User: The target is an acyl-CoA thioesterase from Cytophagales.

Target sequence: MKEFSLDIDINSEDIDELGHVNNIVYLKWVQETARAHWENVAPSEMQDQNIWVVLRHEIDYKKEILINDNIQTKTKVLNMKGPLSKRQVEIYSNNILAAKAVTTWCLLNKDTRKPRNISKEYEMLFL

Starting nanobody, numbered sequentially along the chain: QVQLVESGGGLVQPGRSLRLSCAASGYSISRQTMAWYRQAPGKQRELVASIRANGNANYADSVKGRFTISRDNGKNTVYLQMNSLKPEDTAVYYCNVLSDDYWGQGTQVTVSS

Computed backbone of the complex, before any changes:
Amino acid sequence: MKEFSLDIDINSEDIDELGHVNNIVYLKWVQETARAHWENVAPSEMQDQNIWVVLRHEIDYKKEILINDNIQTKTKVLNMKGPLSKRQVEIYSNNILAAKAVTTWCLLNKDTRKPRNISKEYEMLFL
Amino acid sequence: QVQLVESGGGLVQPGRSLRLSCAASGYSISRQTMAWYRQAPGKQRELVASIRANGNANYADSVKGRFTISRDNGKNTVYLQMNSLKPEDTAVYYCNVLSDDYWGQGTQVTVSS
Repeated sequence: MKEFSLDIDINSEDIDELGHVNNIVYLKWVQETARAHWENVAPSEMQDQNIWVVLRHEIDYKKEILINDNIQTKTKVLNMKGPLSKRQVEIYSNNILAAKAVTTWCLLNKDTRKPRNISKEYEMLFL
Repeated sequence: QVQLVESGGGLVQPGRSLRLSCAASGYSISRQTMAWYRQAPGKQRELVASIRANGNANYADSVKGRFTISRDNGKNTVYLQMNSLKPEDTAVYYCNVLSDDYWGQGTQVTVSS
């Protein structure tokens, strides 16, 4: 199982009226982390030919995040079937789990925008 | 593929300095927490220093004030400046992406009269 982590910077606009990071921003970080993993690991040819779209997010919020917290995300692909990939993202605030998400991604051909089955070669990069 | 390549080790006298480099390829370190570990013969590998993407660094107590970790994201490289070296700093030094399982092959540092 191949893991990827990402250091996240908190911006002032991420903070809601209660002084906490807005829950919508957690999903921004979930998607950003998945994108960063793809961009860091996938060969450029693979990135040029394909695009991922989200079909579903499932997220559990466990801890509020404040402006000065140190944020790191960790992600791994749980499984891939056909064009679908289920990906876990964990958000850590000061090394404590603050949220856990499972996102269903669908692989599309970048030009036609139609679903494309994930090849064994692609699976081996992430699983 | 991801490669981390350490360099800059060698044999030096106590009190001298060395600068280690870790060059990453096939993997961008610009948004990653990077770390140096060391392993002396017969001992467990230990964390020496880590540096977050934003530049915040942490150090093991045994090296505070003597070692400085730094990064140059433009060169995809992490450094460890080691000053006031002591015989107990003798070890193989490894570069690592802290939360992921990517390791270099290591570079030997020997501090001896």

Advisor: All structures and binding changes here are computed predictions, not measurements.

User: The first round puts Ser30→Arg, Gln32→Leu and Asp101→Trp into the binder. Is this variant worth pursuing for binding?

Advisor: Yes, it is predicted to bind better and becomes the current lead. In CDR1, Arg30 forms a salt bridge with target Asp9, where serine had no steady contact. Leu32 still rests against target Phe4 but lacks glutamine's hydrogen bond to the target's Ser5 backbone. In CDR3, Trp101 replaces an unengaged aspartate and reaches target Lys2 and Leu125. The pose also shifts, and this round alone cannot apportion the credit.

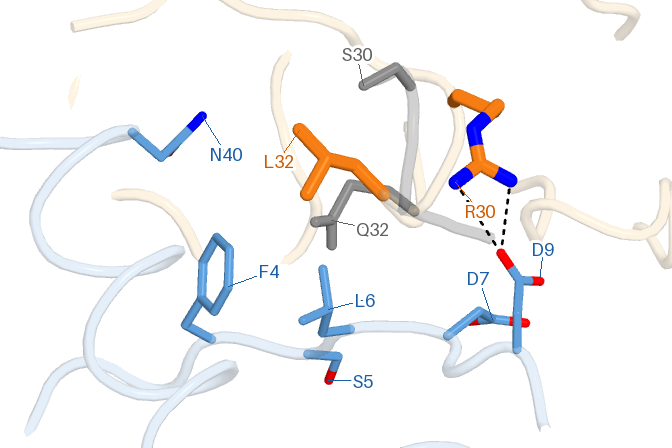
Gln32→Leu and Ser30→Arg near target Phe4 and Asp9, with old side chains gray, new ones orange and target residues blue. The close-ups each come from a single predicted structure, whose polar contacts are dashed; the text counts only contacts that most of the models share.

User: Would Asp100→Val bind better or worse than the current lead?

Advisor: Better, by prediction, so it is carried forward. In the shifted pose, this CDR3 aspartate only grazes target Asn40 and Val41, whereas valine packs against Val41. A nonpolar side chain probably suits that neighbor better than a charge does. Binder Tyr27 also gains a hydrogen bond to target Glu39, while the binder's N-terminus loses some contacts.

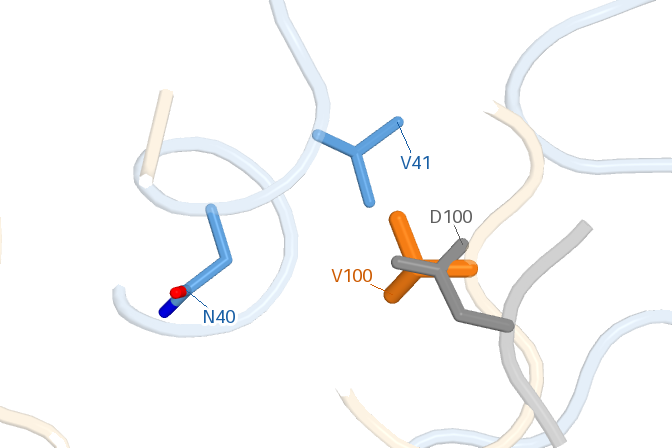
Asp100→Val beside target Asn40 and Val41.

User: Does a variant with Leu32→Gln, Val100→Asn and Trp101→Asp hold the target more tightly?

Advisor: Seemingly not; its predicted grip loosens greatly, and the lead stands. Gln32 and Asn100 hydrogen-bond to the target's Ser5 backbone, but position 100 gives up target Val41, position 101 gives up target Lys2, and the pose moves. The new polar bonds apparently cannot make up for the lost packing.

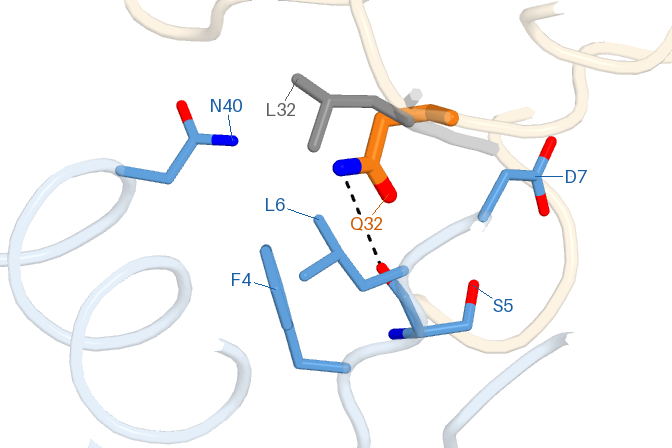
Leu32→Gln near target Phe4, Ser5 and Asn40.

User: How does combining Leu32→Ala, Val97→Ile and Leu98→Ile compare with the current lead in affinity?

Advisor: It is predicted to fall far short and is dropped. In the lead, Leu32 and CDR3's Val97 both lie against target Phe4, while Leu98 just brushes target Glu3. The variant has no reliable pose, so disrupted packing around Phe4 is only a guess.

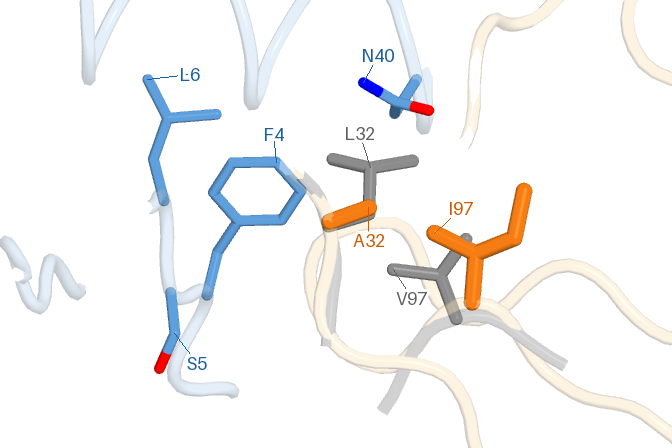
Leu32→Ala and Val97→Ile laid onto the lead's pose, near target Phe4 and Asn40.

User: Is Arg31→Tyr worth pursuing?

Advisor: No, it is expected to bind far worse, so Arg31 stays. This CDR1 arginine lies along target Leu6 and Asp7, bonds backbone to backbone with Asp7, and forms a salt bridge with target Glu32. Tyrosine cannot supply that positive charge, which may matter, though the variant's placement is too uncertain to show its contacts.

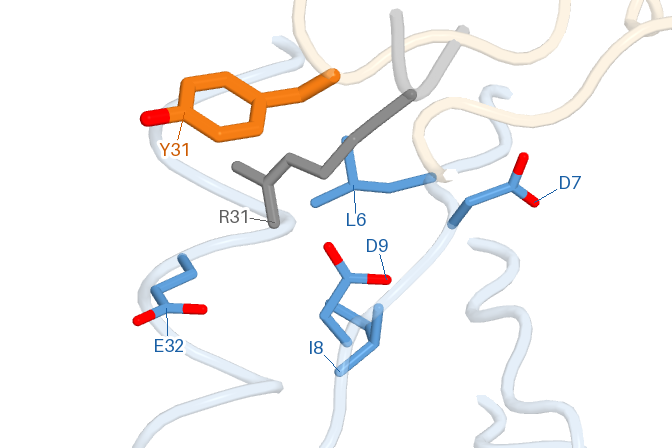
Arg31→Tyr with target Leu6, Asp7 and Glu32.

User: Would Ala53→Gly bind better or worse?

Advisor: Better in the model, and it joins the lead. Alanine at this CDR2 position packs against target Asp7, while glycine hydrogen-bonds to it through the backbone. Binder Asn54 also gains a hydrogen bond to target Asn70. Removing the methyl group may let the loop settle into a better bonding geometry.

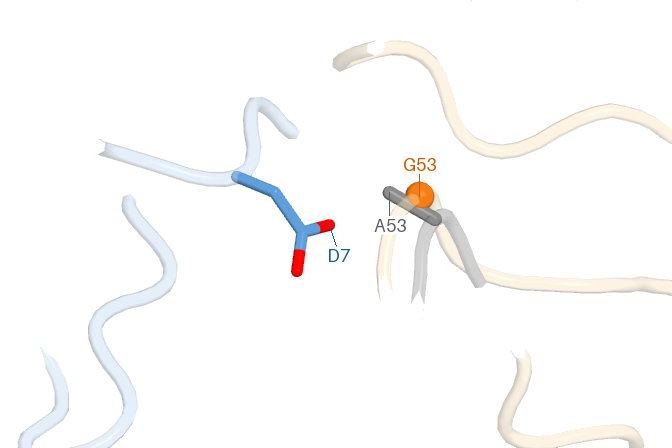
Ala53→Gly beside target Asp7.

User: Does Asn58→Glu tighten the hold?

Advisor: Seemingly not; the computed grip stays similar, and the lead keeps Asn58. Neither residue at this CDR2 position makes lasting contact with the target, so the added charge presumably has little to act on.

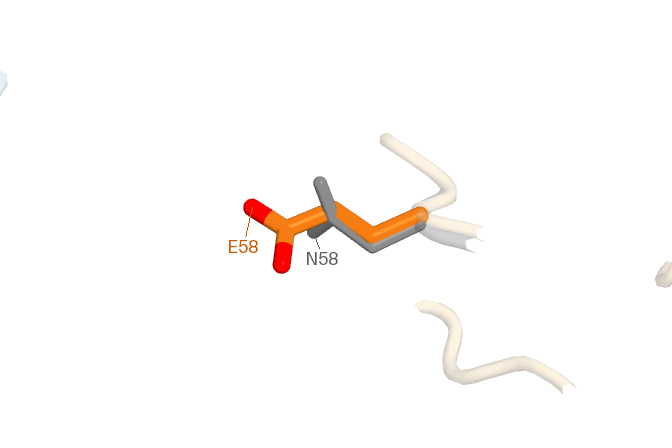
Asn58→Glu, with no target residue close enough to draw.

User: How does a variant with Arg30→Glu, Ser99→Tyr and Tyr102→His compare in affinity?

Advisor: Its predicted affinity falls far below the lead's, so it is set aside. Glu30 loses the salt bridge to target Asp9 and may repel that acid. In CDR3, Tyr99 packs against target Glu3, which serine only skimmed, but His102 loses tyrosine's packing with target Val41 and Leu125. Hydrogen bonds from binder Gly53 and Asn54 disappear too. Any of the substitutions could contribute.

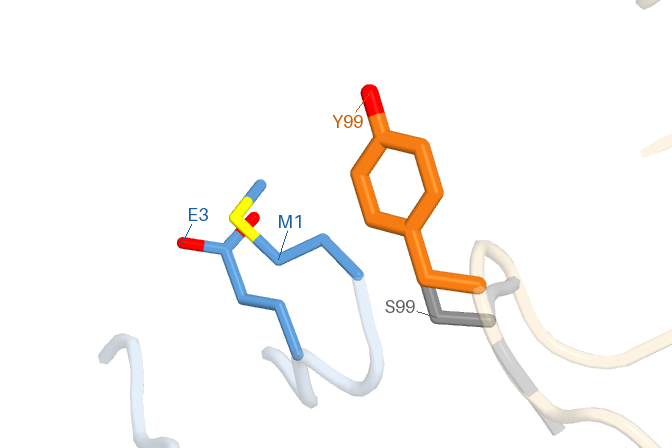
Ser99→Tyr near target Met1 and Glu3.

User: Is Val97→Met worth pursuing for binding?

Advisor: No, it is predicted to bind worse, and Val97 remains. Methionine touches target Asn40 instead of Phe4. Although binder Trp101 gains packing with target Val41 and Leu125, compact valine seems to fit beside the Phe4 ring better than a longer, flexible chain.

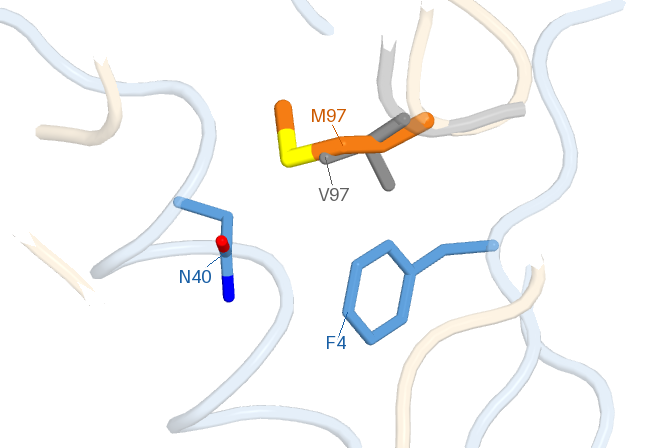
Val97→Met with target Phe4 and Asn40.

User: Would Tyr27→Arg, Leu32→Gln and Gly53→Ser together bind better or worse?

Advisor: Far worse, according to the prediction, so the lead is unchanged. In the lead, CDR1's Tyr27 contacts target Glu39 and Asn40, Leu32 meets target Phe4 and Asn40, and Gly53 bonds to target Asp7. No trustworthy pose emerges for the variant, so contacts cannot say which change is responsible.

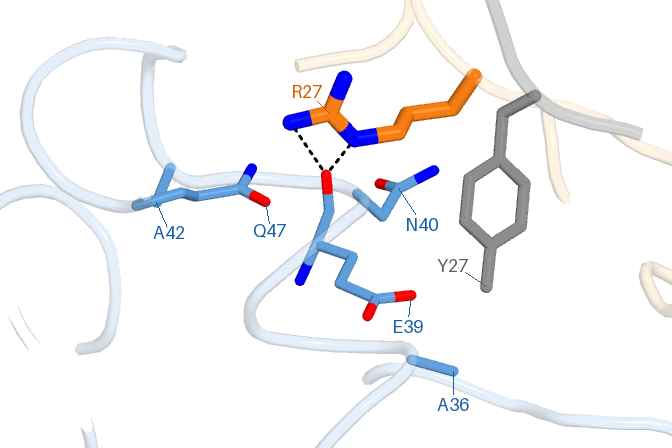
Tyr27→Arg near target Glu39, Asn40 and Gln47.

User: Does Tyr27→Arg alone hold on more tightly?

Advisor: Apparently not; its modelled grip is similar, and Tyr27 is kept. Tyrosine hydrogen-bonds to target Glu39 and packs against it and Asn40. Arginine still lies against Glu39 and forms a salt bridge with it, seemingly an even trade. This points to the other substitutions, or the combination, for the previous round's loss.

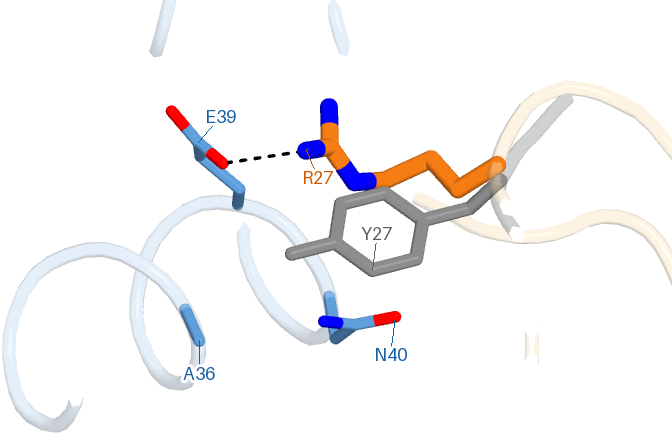
Tyr27→Arg beside target Ala36, Glu39 and Asn40.

User: How does Leu32→Gln by itself compare with the current lead?

Advisor: It falls far short in predicted affinity, so Leu32 stays. Glutamine still touches target Phe4 and bonds to the Ser5 backbone, but loses leucine's packing with target Asn40. The pose shifts, and binder Gln1 and Tyr27 lose their hydrogen bonds to target Glu39. With the change isolated, a reasonable inference is that nonpolar leucine helps seat the whole binder.

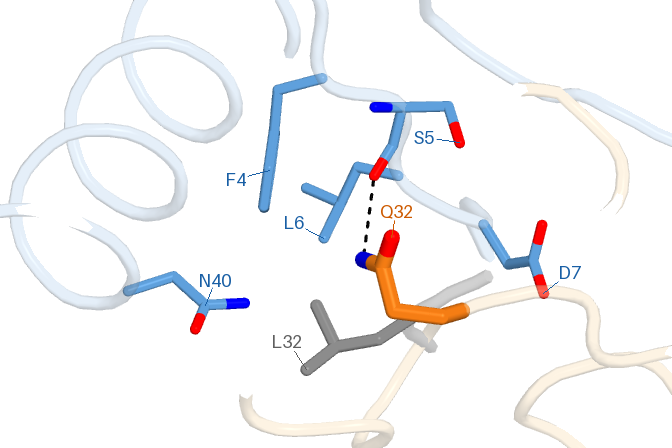
Leu32→Gln with target Phe4, Ser5 and Asn40.

User: Is Arg31→His worth pursuing?

Advisor: No, its computed binding is much worse, and arginine is retained. Histidine preserves the packing with target Leu6 and Asp7 and the backbone bond, and adds a hydrogen bond to target Asp9. However, the salt bridge to target Glu32 is gone, and binder Tyr27 loses packing. Together with the tyrosine result, this suggests that position 31 needs arginine's reach and charge.

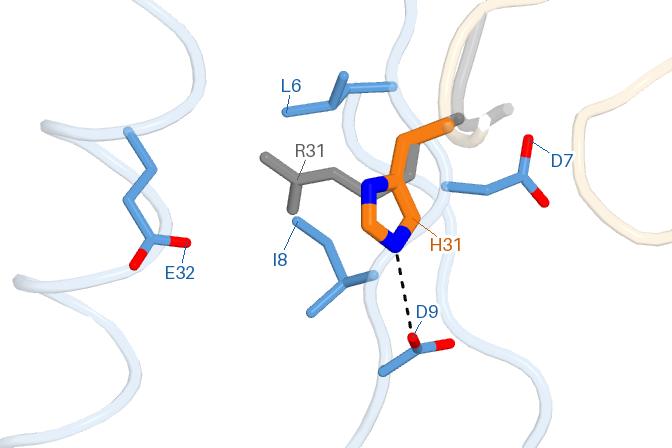
Arg31→His among target Leu6, Asp7, Asp9 and Glu32.

User: Would Val100→Ile bind better or worse?

Advisor: Neither; the prediction is about the same, and Val100 stays. Isoleucine keeps valine's contact with target Val41 and also reaches target Phe4. Valine probably already provides the nonpolar surface that is useful here.

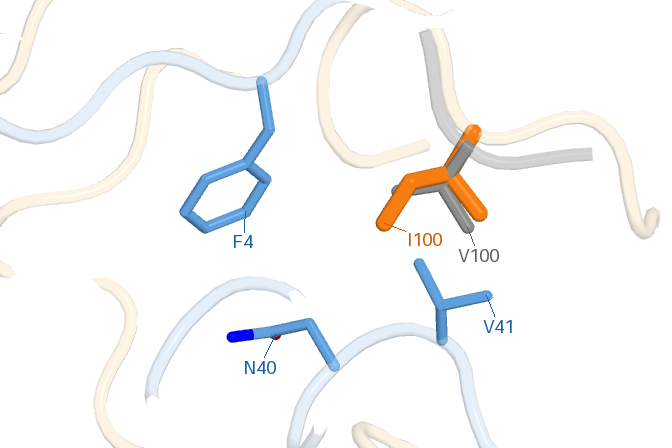
Val100→Ile near target Phe4, Asn40 and Val41.

User: Does Val97→Tyr grip the target more tightly?

Advisor: Seemingly not; the predicted grip weakens sharply, so the lead keeps valine. Tyrosine maintains contact with target Phe4 and adds Val41, but binder Leu32 loses its packing with target Asn40, and binder Tyr27 its bond to target Glu39. As with methionine, a larger side chain appears to fit poorly, here perhaps by crowding its neighbors.

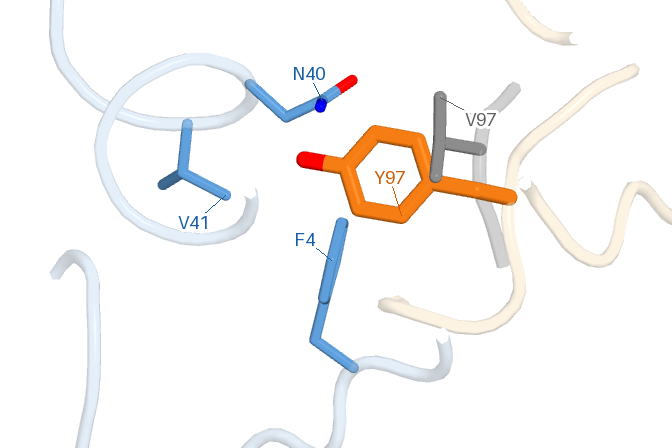
Val97→Tyr beside target Phe4, Asn40 and Val41.

User: How do Leu32→Gln, Gly53→Ala and Asn58→Glu together compare in affinity?

Advisor: They are predicted to trail the lead by a wide margin and are not adopted. The pose is too uncertain to tell what becomes of Leu32's packing with target Phe4 and Asn40, or Gly53's bond to target Asp7. The loss does agree with the single substitutions, which favor leucine and glycine and show little effect at the non-contacting position 58.

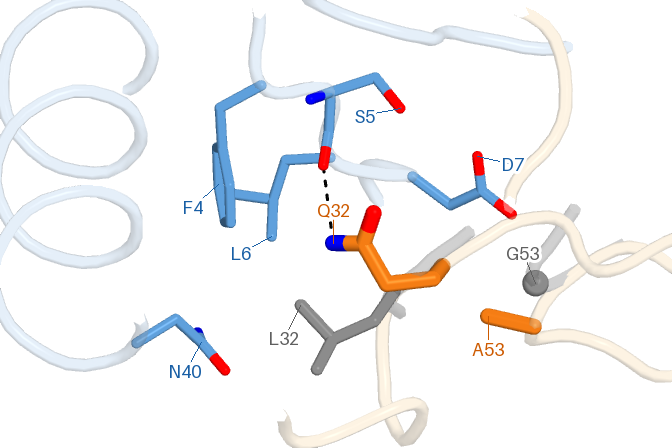
Leu32→Gln and Gly53→Ala with target Phe4, Asp7 and Asn40.

User: Is Arg52→Ser worth pursuing for binding?

Advisor: No, it is expected to bind far worse, so Arg52 remains. This CDR2 arginine forms a salt bridge with target Asp7, hydrogen-bonds to target Asn70 and leans on target Gln72. Serine scarcely reaches Asp7 and Gln72, and binder Asn54 trades its bond to Asn70 for a backbone bond to Asp7. A short, neutral side chain probably cannot span this polar patch.

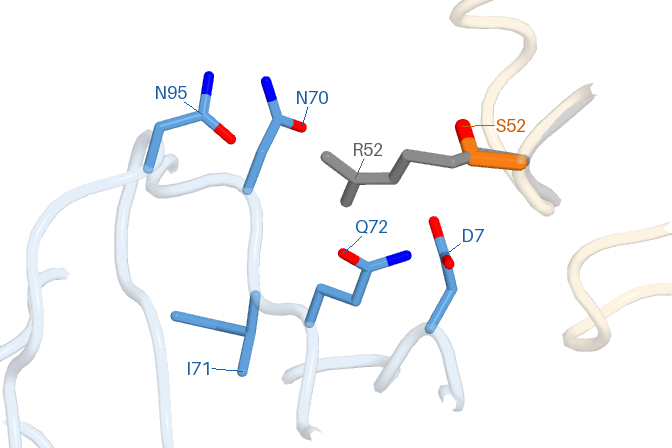
Arg52→Ser near target Asp7, Asn70 and Gln72.

User: Which design is best overall?

Advisor: The lead from the sixth round, carrying Ser30→Arg, Gln32→Leu, Ala53→Gly, Asp100→Val and Asp101→Trp. It is predicted to bind far better than the starting nanobody, with moderate confidence in the modelled interface.

Final sequence: QVQLVESGGGLVQPGRSLRLSCAASGYSIRRLTMAWYRQAPGKQRELVASIRGNGNANYADSVKGRFTISRDNGKNTVYLQMNSLKPEDTAVYYCNVLSVWYWGQGTQVTVSS

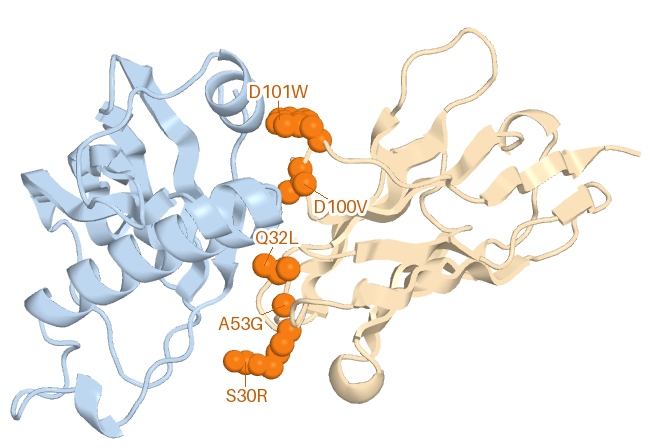
The final complex, with the target pale blue, the binder pale orange and side chains that differ from the start as orange spheres.

User: What does this target want from a binder?

Advisor: The predictions favor a close-fitting nonpolar center around target Phe4, Asn40 and Val41. On the binder, that means leucine at 32, compact valine at 97, and valine or isoleucine at 100.

Around that center, they favor long, positive side chains facing the target's acids: Arg31 for Glu32 and Arg52 for Asp7, with binder Gly53 adding a backbone bond to Asp7. Binder position 27 accepts tyrosine or arginine against target Glu39. Arg30, Trp101 and Tyr102 extend the binder's interface to target Asp9, Lys2 and Leu125 respectively, although no round isolates their effects.

The predictions argue against glutamine at 32, bulky side chains at 97, and giving up the arginine at 31 or 52, even when the replacement makes a new contact of its own.